Editing a nanobody against a SnoaL-like protein

The target is a SnoaL-like domain-containing protein, or possibly one domain of it: MTPKEILCQWVDAFNNADVETISELYDDNAINHQVANEPVIGKEAIKKMFEQDFSFPEMVCIVENIFEDGQWAILEWRAPLGLRGCGFFQIVNNKIIFQRGYWDKLSFLKQHNLPIE

The starting design is a nanobody of 119 residues: EVQLVESGGGLVQPGGSLRLSCAASGFTISDDVMSWVRQAPGKGLEWIGRIVKPGKVIYNPSLKSLVTISRDNSKNTLYLQMNSLRAEDTATYYCARLGYEDGRSDDIWGQGTTVTVSS

Backbone model:
């Protein structure tokens, strides 16, 4: 499967809040680093993060663009409330081994009326 | 043509209950992810809940005890039951399909139905 095909499966599982399917896309030692937060290391920790994220009905990934370069797929996304971001997914042996996400934490906090930390 | 039509809105007394309907045409609701979303006057969108495959519902935690989302596949219709209504529940209520197909999002929204909670 191409990195883009894996990313499309990731988006579908994300929007179905399918914790089991999305977590199985990750390598056991994968790193998911949303740069606004500390890295999440390992498939089990990543799964727990999705269990928490998927408890919110507005946690929806709206695809703007998907790009592909070598082992990498790049997602430009939008959230329903208007937040935008991008994610870089490195795919090896049909598993995500590394993911880095960029989105504006200040905009997120303002949209959700949360205190700045 | 793909279409969503909400109905069942109107004026209701505080403490009352109301069931909203969302009739789908041009696609089968059991195959898709569907949401109920509301917008109070002068406010932004608020997700009430999302029903995902095969029928699990993710509710807004602040509304979970007051609302129930269900669907009737034989009528191709999504429902929102609301109980113990208060003035702050006054809003336009939308149903939506936030789809993803062929590497692109494919969003369908209804026109909305208005609920007014007033004595």
């Amino acid at each position: 499967m191409t990195p883009k095909e894996i990313l499309c499966q990731w988006v579908d599982a994300f929007n179905n809040a399918d914790v089991e399917t999305i977590s199985e896309l990750y390598d056991d030692n994968a790193i998911n680093h949303q740069v606004a937060n500390e890295p999440v290391i390992g498939k089990e920790a990543i799964k727990k993060m999705f269990e928490q994220d998927f408890s919110f009905p507005e946690m929806v990934c709206i695809v703007e663009n998907i790009f592909e370069d070598g082992q990498w797929a790049i997602l430009e996304w939008r959230a329903p409330l208007g937040l935008r971001g991008c994610g870089f997914f490195q795919i090896v042996n049909n598993k995500i081994i590394f993911q880095r996400g960029y989105w504006d934490k200040l905009s997120f906090l303002k949209q959700h009326n949360l205190p700045i930390e | 043509e793909v279409q969503l039509v909400e109905s069942g809105g109107g004026l209701v007394q505080p403490g009352g209950s109301l069931r909203l309907s969302c009739a789908a045409s041009g696609f089968t609701i059991s195959d898709d992810v569907m949401s109920w979303v509301r917008q109070a006057p002068g406010k932004g969108l608020e997700w009430i809940g999302r029903i995902v495959k095969p029928g699990k519902v993710i509710y807004n935690p602040s509304l979970k005890s007051l609302v129930t989302i269900s669907r009737d596949n034989s009528k191709n219709t999504l429902y929102l039951q609301m109980n113990s209504l208060r003035a702050e529940d006054t809003a336009t209520y939308y149903c939506a399909r936030l789809g993803y197909e062929d590497g692109r999002s494919d969003d369908i929204w209804g026109q909305g139905t208005t609920v007014t909670v007033s004595s």

Every structure and effect on binding here comes from computation, not measurement. Residues are numbered sequentially along each chain, not by an antibody scheme, and belong to the binder unless marked as the target's.

In the starting pose, framework Trp47 and CDR2's Arg50 and Ile58 gather around target Pro57, with Arg50 hydrogen bonding to the backbone of that target loop. Val33 in CDR1 joins Val52 and Lys53 in CDR2 against target Asn16. From CDR3, Tyr100 spans a target helix and strand, while Ser105 bonds to the backbone of target Val63.

Candidate 1 puts arginine in place of Leu98 and isoleucine in place of Asp107. The old residues, both in CDR3, graze target Val60 and Ile62 respectively. In this variant, the predicted interaction is greatly weakened, and no reliable pose emerges. A long, charged arginine may fit poorly beside those nonpolar residues, though either edit could be responsible.

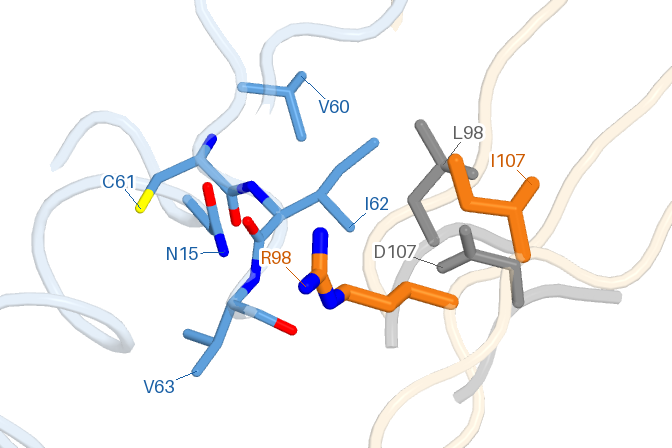
Arg98 and Ile107 overlaid on the earlier pose near target Val60 and Ile62, with old side chains gray, new ones orange and target residues blue. In every panel, a dashed line is a polar contact in that particular model; only those that persist from model to model count as bonds in the text.

Candidate 2 tries glutamine in place of Val52, which rests on target Asn16, and tryptophan in place of Tyr100, which covers target Cys8, Val11, Val63 and Ile66. With both in place, predicted binding falls sharply. The binder has no dependable placement, so contacts cannot show whether either larger side chain causes crowding.

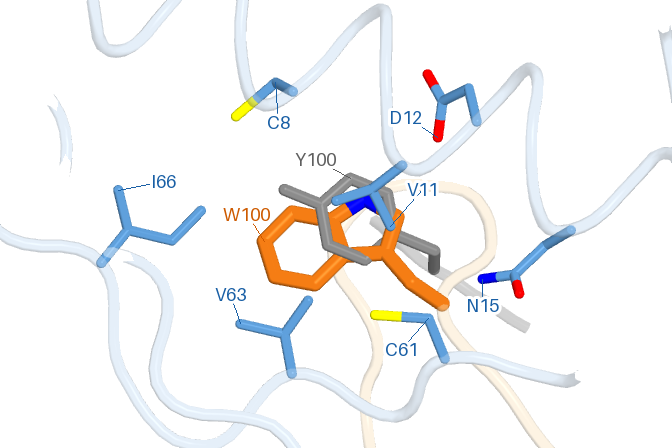
Tryptophan in place of Tyr100, near target Cys8, Val11, Val63 and Ile66.

Candidate 3 edits CDR1, with phenylalanine in place of Ile29, which has no lasting target contact, and serine in place of Val33, which touches target Asn16. Here the pair raises predicted binding, making this the best design so far. Phe29 stays off the target and Ser33 only brushes target Asn15. Elsewhere, Arg50 gains a hydrogen bond to the backbone of target Asn15, framework Leu45 meets target Leu81, and Tyr100 leaves target Cys8. The benefit may come from a small shift in how the binder sits.

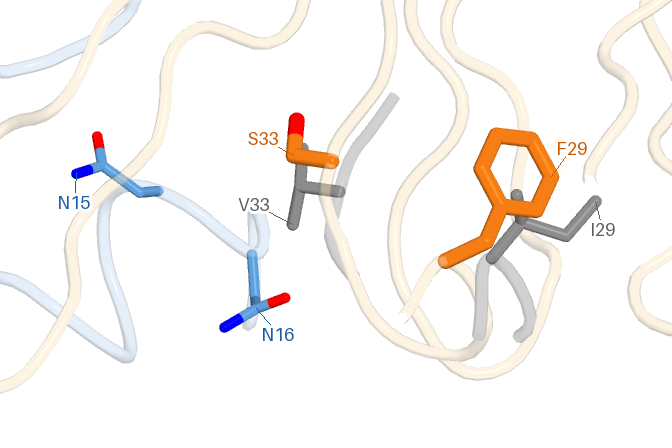
The edits to Ser33 and Phe29, with target Asn15 and Asn16.

Candidate 4 has tryptophan in place of Ile58, which lies along target Ser55, Phe56 and Pro57, and methionine in place of Leu98, now against target Pro80. For binding, the combination is predicted to be strongly unfavorable, leaving no convincing pose. The target loop may lack room for tryptophan, but methionine's part is unknown.

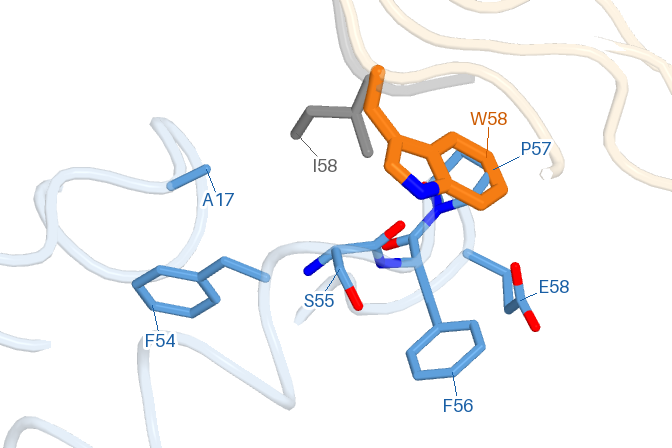
Tryptophan in place of Ile58, overlaid on the earlier pose beside target Ser55, Phe56 and Pro57.

Candidate 5 uses tyrosine in place of CDR2's Lys56, which bonds to the backbone of target Ala17, and glycine in place of Ser105, now just skimming target Ile62 and Val63. The expected effect is that binding gets much weaker. The pose is uncertain; losing the lysine's bond or making CDR3 more flexible could each contribute.

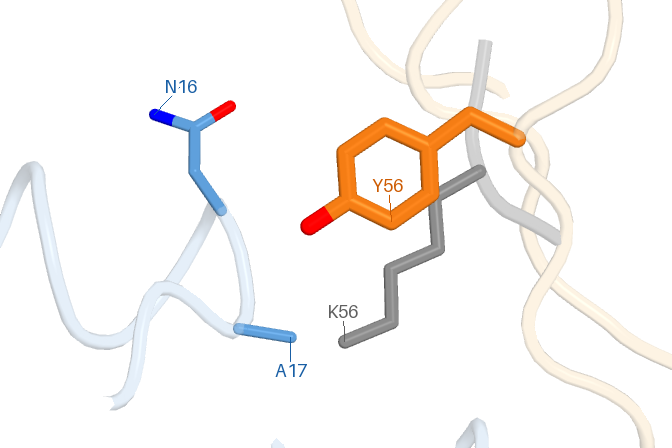
Tyrosine in place of Lys56, overlaid on the earlier pose near target Asn16 and Ala17.

Candidate 6 puts lysine in place of Asp31, a CDR1 residue off the interface, and phenylalanine in place of Asp107, now in a salt bridge with target Arg78. In this variant, the modelled interaction is strengthened, and both edits carry forward. Phe107 settles against target Ile62 and Pro80, while Lys31 finds no regular partner. Leu98 moves from target Pro80 to target Asn15, and Lys53 leaves target Asn16. Covering a nonpolar patch with a ring is plausibly worth more than the salt bridge, which must compete with water.

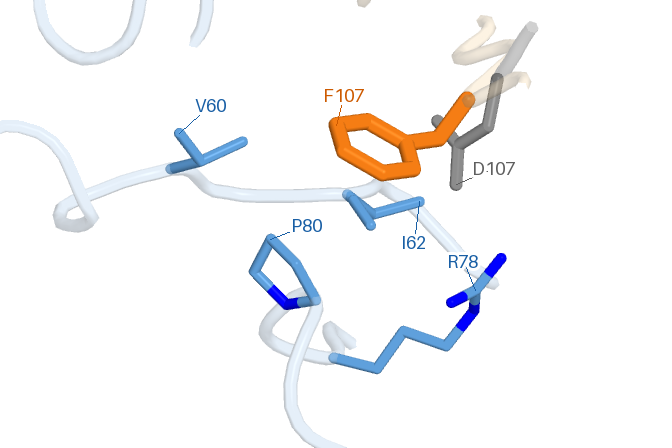
Phenylalanine in place of Asp107, with target Ile62, Arg78 and Pro80.

Candidate 7 combines tyrosine in place of Val52, arginine in place of Lys56 and tryptophan in place of Tyr100. Val52 touches target Asn16 and Lys56 holds target Ala17; Tyr100 bonds to the backbone of target Cys8 and lies on target Val11, Asp12 and Val63. With these in place, computed binding falls. Tyr52 spreads over target Asn15 through Ala17, Arg56 adds a bond to the backbone of target Asn16, and Trp100 covers the same patch without the hydrogen bond. Arg50 loses its bond to target Pro57, suggesting that extra bulk in CDR2 disturbs an existing grip.

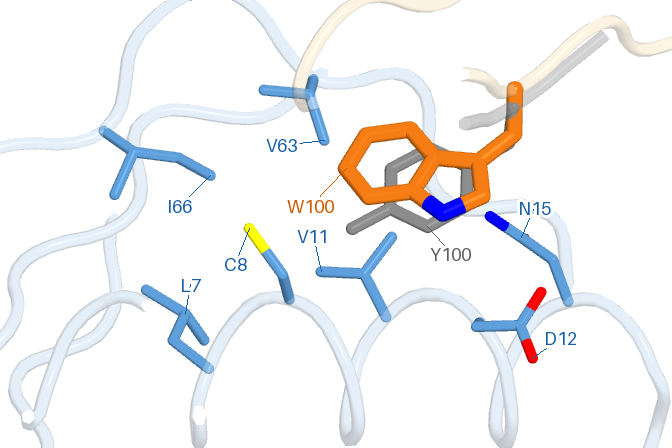
Tryptophan in place of Tyr100, with target Cys8, Val11, Asp12 and Val63.

Candidate 8 pairs alanine in place of Val52, beside target Asn16, with tryptophan in place of Tyr100, on the target helix and strand. Here the edits keep predicted binding about steady, and neither is adopted. Ala52 still reaches target Asn16, Lys53 gains a salt bridge to target Asp18, and Trp100 makes the same contacts as in candidate 7. That candidate's loss therefore more likely comes from Tyr52 or Arg56.

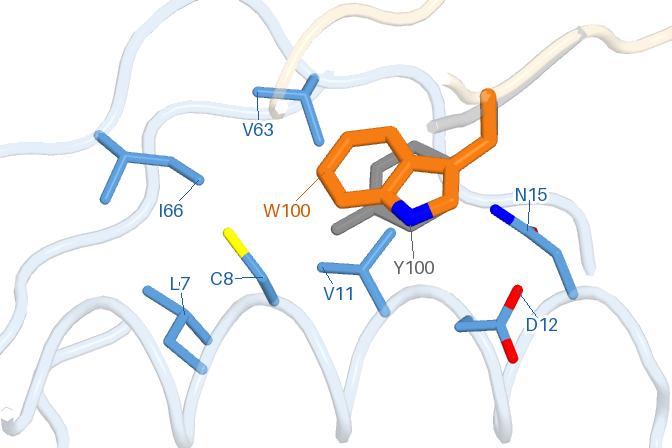
The edit to Trp100, among target Leu7, Cys8, Val11, Asp12 and Val63.

Candidate 9 has isoleucine in place of CDR2's Tyr59, which grazes target Ser55 and Pro57, and tryptophan in place of Ser105, which touches target Ile62 and bonds to target Val63. On binding, the pair has essentially no predicted effect, and it is set aside. Ile59 remains peripheral. Trp105 reaches target Val11, Asp12 and Asn15, while Tyr100 loses target Val11 and Val63, so the gains and losses may cancel.

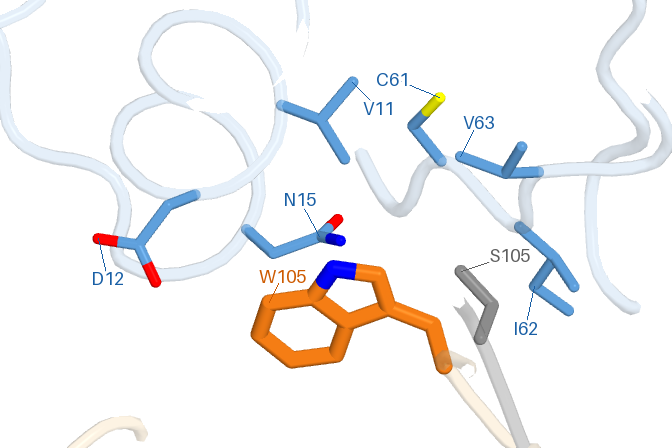
Tryptophan in place of Ser105, with target Val11, Asp12, Asn15 and Val63.

Candidate 10 tries isoleucine in place of Arg50 and tryptophan in place of the peripheral Tyr59. Arg50 bonds to the target backbone at Asn15, Pro57 and Met59. The expected effect is that binding gets far weaker, with no trustworthy pose. An isoleucine side chain cannot donate hydrogen bonds, a likely cause, although Trp59 may contribute.

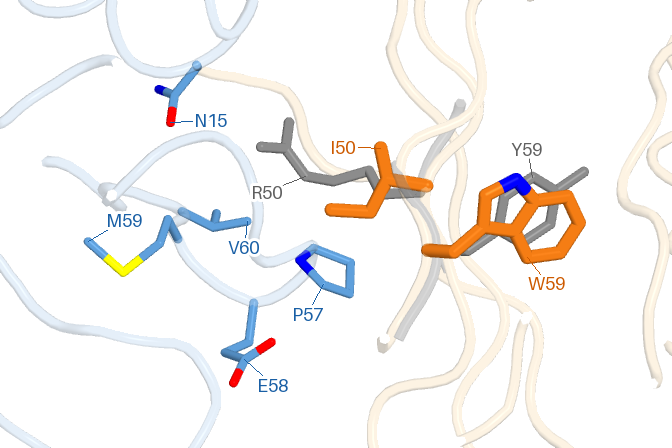
The edits to Ile50 and Trp59, overlaid on the earlier pose near target Asn15, Pro57 and Met59.

Candidate 11 returns valine in place of Ser33, which brushes target Asn15, and adds lysine in place of both Pro54 in CDR2 and Glu101 in CDR3, neither in regular contact. In this variant, the predicted interaction is strengthened, and all three edits join the best design so far. Val33 sits against target Asn15. Lys53 forms a salt bridge with target Asp12 and bonds through its own backbone to target Asn16, while Trp47 bonds to the backbone of target Pro57. The new lysines have no steady partners, so the gain may reflect better seating or longer-range attraction to acidic target residues.

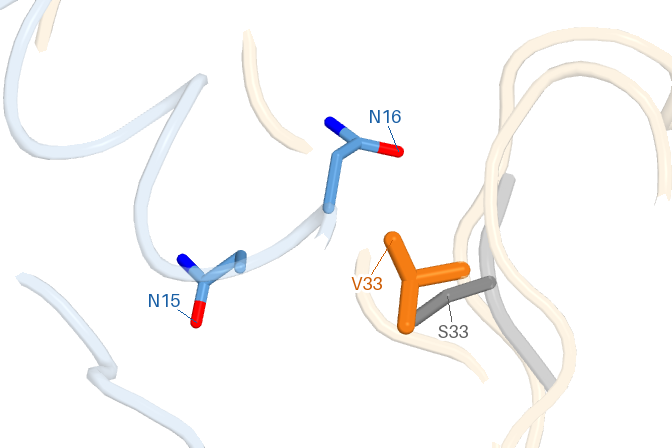
Valine in place of Ser33, with target Asn15 and Asn16.

Candidate 12 puts proline in place of Tyr100, alanine in place of Gly103 and threonine in place of Ser105. Tyr100 holds target Cys8, Val11 and Asp12, Gly103 skims target Cys8, Val63 and Ile66, and Ser105 lies on target Ile62 and Val63. With these in place, modelled binding falls. Thr105 hydrogen bonds to target Val63 and Ala103 stays marginal, but Pro100 has no lasting contact. Losing the ring against the target helix is the likeliest cost.

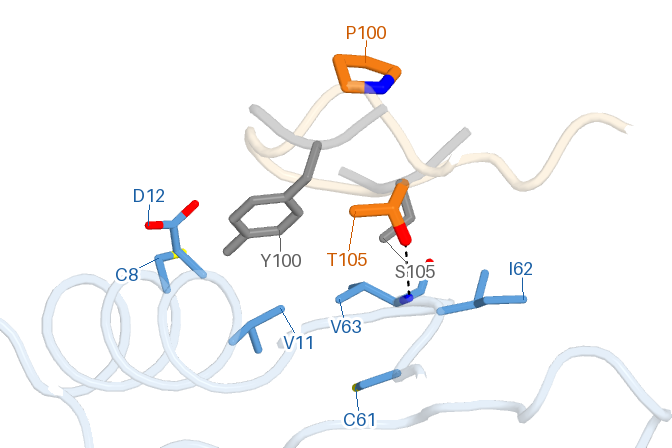
The edits to Thr105 and Pro100, with target Cys8, Val11, Asp12 and Val63.

Candidate 13 uses valine in place of Arg50, the link to target Asn15, Pro57 and Met59, and glutamate in place of CDR3's Asp102, which grazes target Cys8. Here the pair lowers predicted binding drastically, and the pose is unresolved. As in candidate 10, the missing arginine bonds are the natural suspect, though neither candidate isolates them.

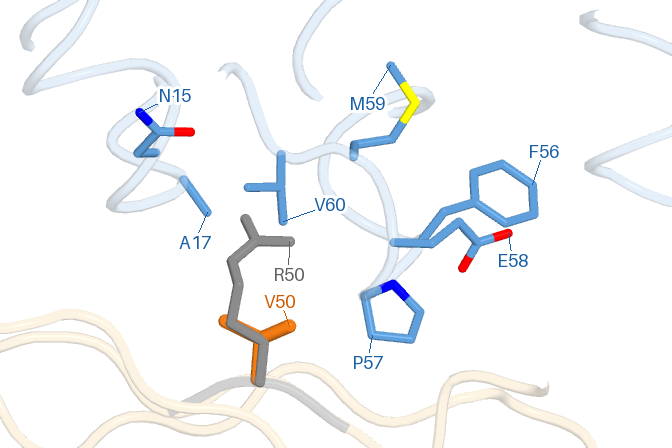
Valine in place of Arg50, overlaid on the earlier pose near target Asn15, Pro57 and Met59.

Candidate 14 has aspartate in place of Leu98, phenylalanine in place of Tyr100 and leucine in place of Phe107. The old residues meet target Asn15, the target helix around Cys8, and target Ile62 and Pro80, respectively. For binding, the set is computed to be unfavorable. Asp98 lies against nonpolar target Val60, Phe100 lacks the bond to target Cys8, and Leu107 hardly reaches target Ile62. Trp47 also loses its bond to target Pro57, and Arg50 its bond to target Asn15. Misplaced charge, lost bonds and thinner packing could all matter.

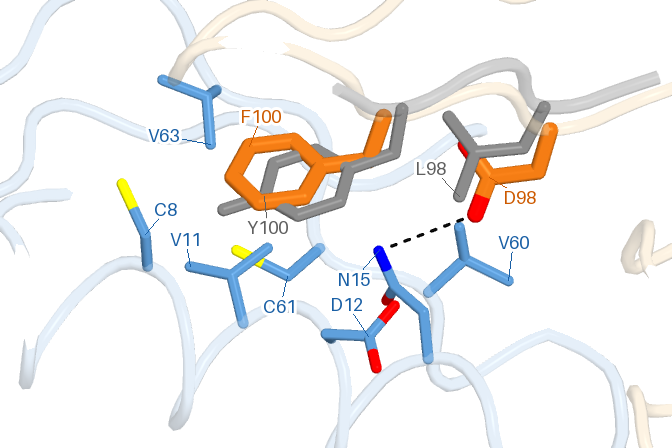
The edits to Phe100 and Asp98, with target Cys8, Val11, Asn15 and Val60.

Candidate 15 tries alanine in place of Val52, on target Asn16, and aspartate in place of Gly103, close to target Cys8, Val63 and Ile66. The expected effect is that binding gets weaker. Ala52 keeps its contact and Asp103 forms a salt bridge with target Lys4, but Tyr100 and Trp47 lose their bonds to the target backbone. Since Ala52 is tolerated in candidate 8, Asp103 is the likelier cause, perhaps by shifting the binder.

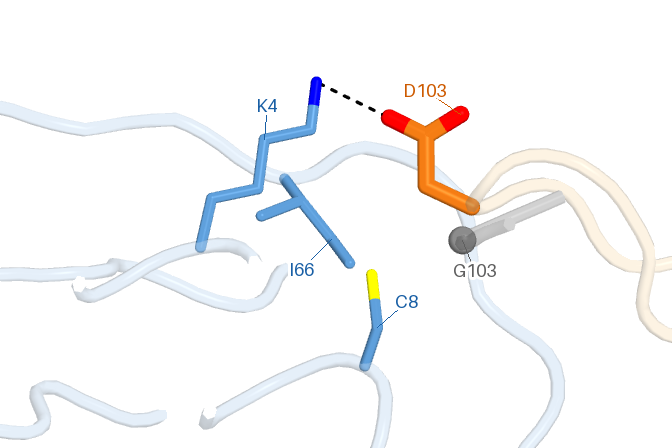
Aspartate in place of Gly103, with target Lys4, Cys8 and Ile66.

Candidate 16 combines phenylalanine in place of Tyr100, serine in place of the lightly touching Gly103, and alanine in place of Ser105. Tyr100 and Ser105 bond to the target backbone at Cys8 and Val63 respectively. In this variant, the predicted interaction is weakened. Phe100 and Ala105 keep similar packing without those bonds, and Ser103 makes only glancing contact. The missing hydroxyl groups offer a plausible explanation.

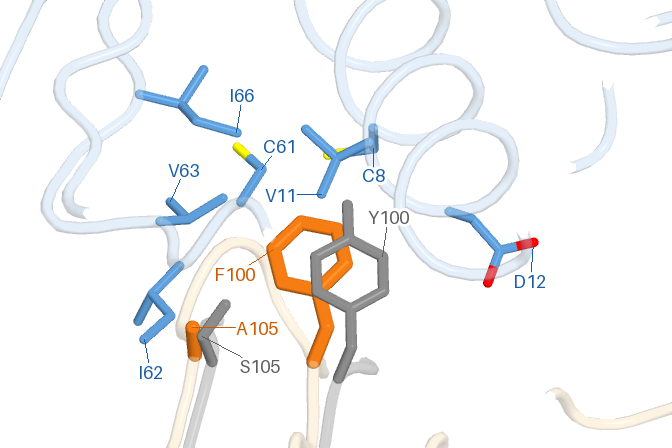
The edits to Phe100 and Ala105, with target Cys8, Val11, Ile62 and Val63.

Candidate 17 restores isoleucine in place of Phe29, aspartate in place of Lys31 and proline in place of Lys54, all at positions without lasting target contact. With these in place, predicted binding stays about level, and the best design so far is unchanged. The restored residues also stay off the target. This points to Phe107 for candidate 6's gain and to Val33 or Lys101 for candidate 11's.

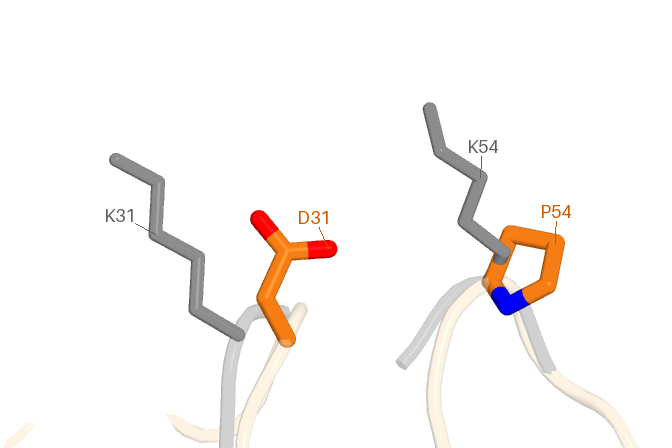
The edits to Pro54 and Asp31, with no target residue near enough to draw.

Candidate 18 puts leucine in place of Val52, serine in place of Leu98 and tyrosine in place of Ser105. The old residues touch target Asn16, target Asn15, and target Ile62 and Val63, respectively. Here the edits lower computed binding steeply, and no reliable pose remains to explain why. Because tryptophan is tolerated at position 105 in candidate 9, bulk there alone seems an insufficient reason.

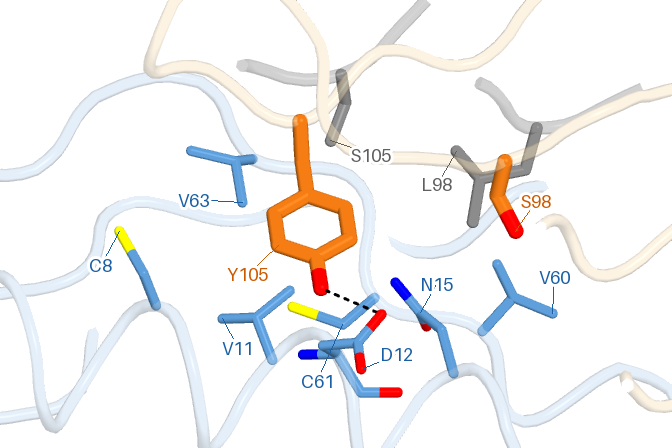
The edits to Tyr105 and Ser98, with target Val11, Asn15, Val60 and Val63.

The best design overall is candidate 11, predicted to bind far better than the start and with a confidently modelled interface. It carries Phe29, Lys31, Lys54, Lys101 and Phe107, with position 33 back at its original valine.

Its sequence is: EVQLVESGGGLVQPGGSLRLSCAASGFTFSKDVMSWVRQAPGKGLEWIGRIVKKGKVIYNPSLKSLVTISRDNSKNTLYLQMNSLRAEDTATYYCARLGYKDGRSDFIWGQGTTVTVSS

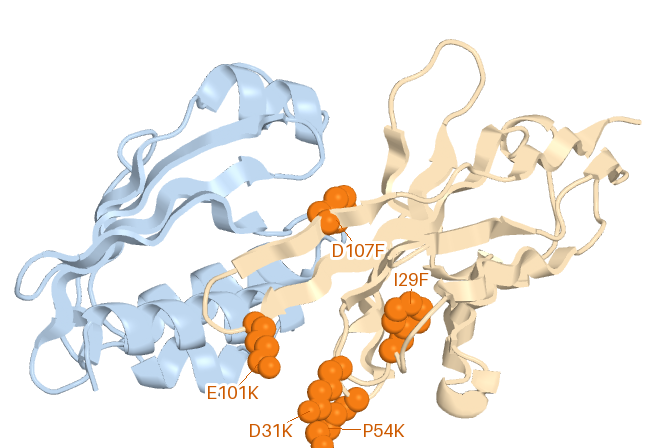
The whole final complex, target pale blue and binder pale orange, with side chains that differ from the start as orange spheres.

The predictions favor a binder that hydrogen bonds to this target's exposed backbone and covers the nonpolar patches nearby. Arginine at position 50 appears central, linking target Asn15, Pro57 and Met59, with Trp47 and Ile58 supplying hydrophobic packing around target Pro57. Val33 and Leu98 sit against target Asn15, a small valine or alanine suits position 52, and Lys53 offers a positive charge to target Asp12.

In CDR3, they favor phenylalanine at 107 over target Ile62 and Pro80, tyrosine at 100 against the target helix, and serine at 105 along the target strand, with tryptophan tolerated at either of the last two. Because the edits come in groups, the cautions are inferences: avoid replacing Arg50, enlarging residues 52 or 58, putting charge at 98 or 103, or removing the ring at 100. In these models, a new contact tends not to pay when established hydrogen bonds are lost along the way.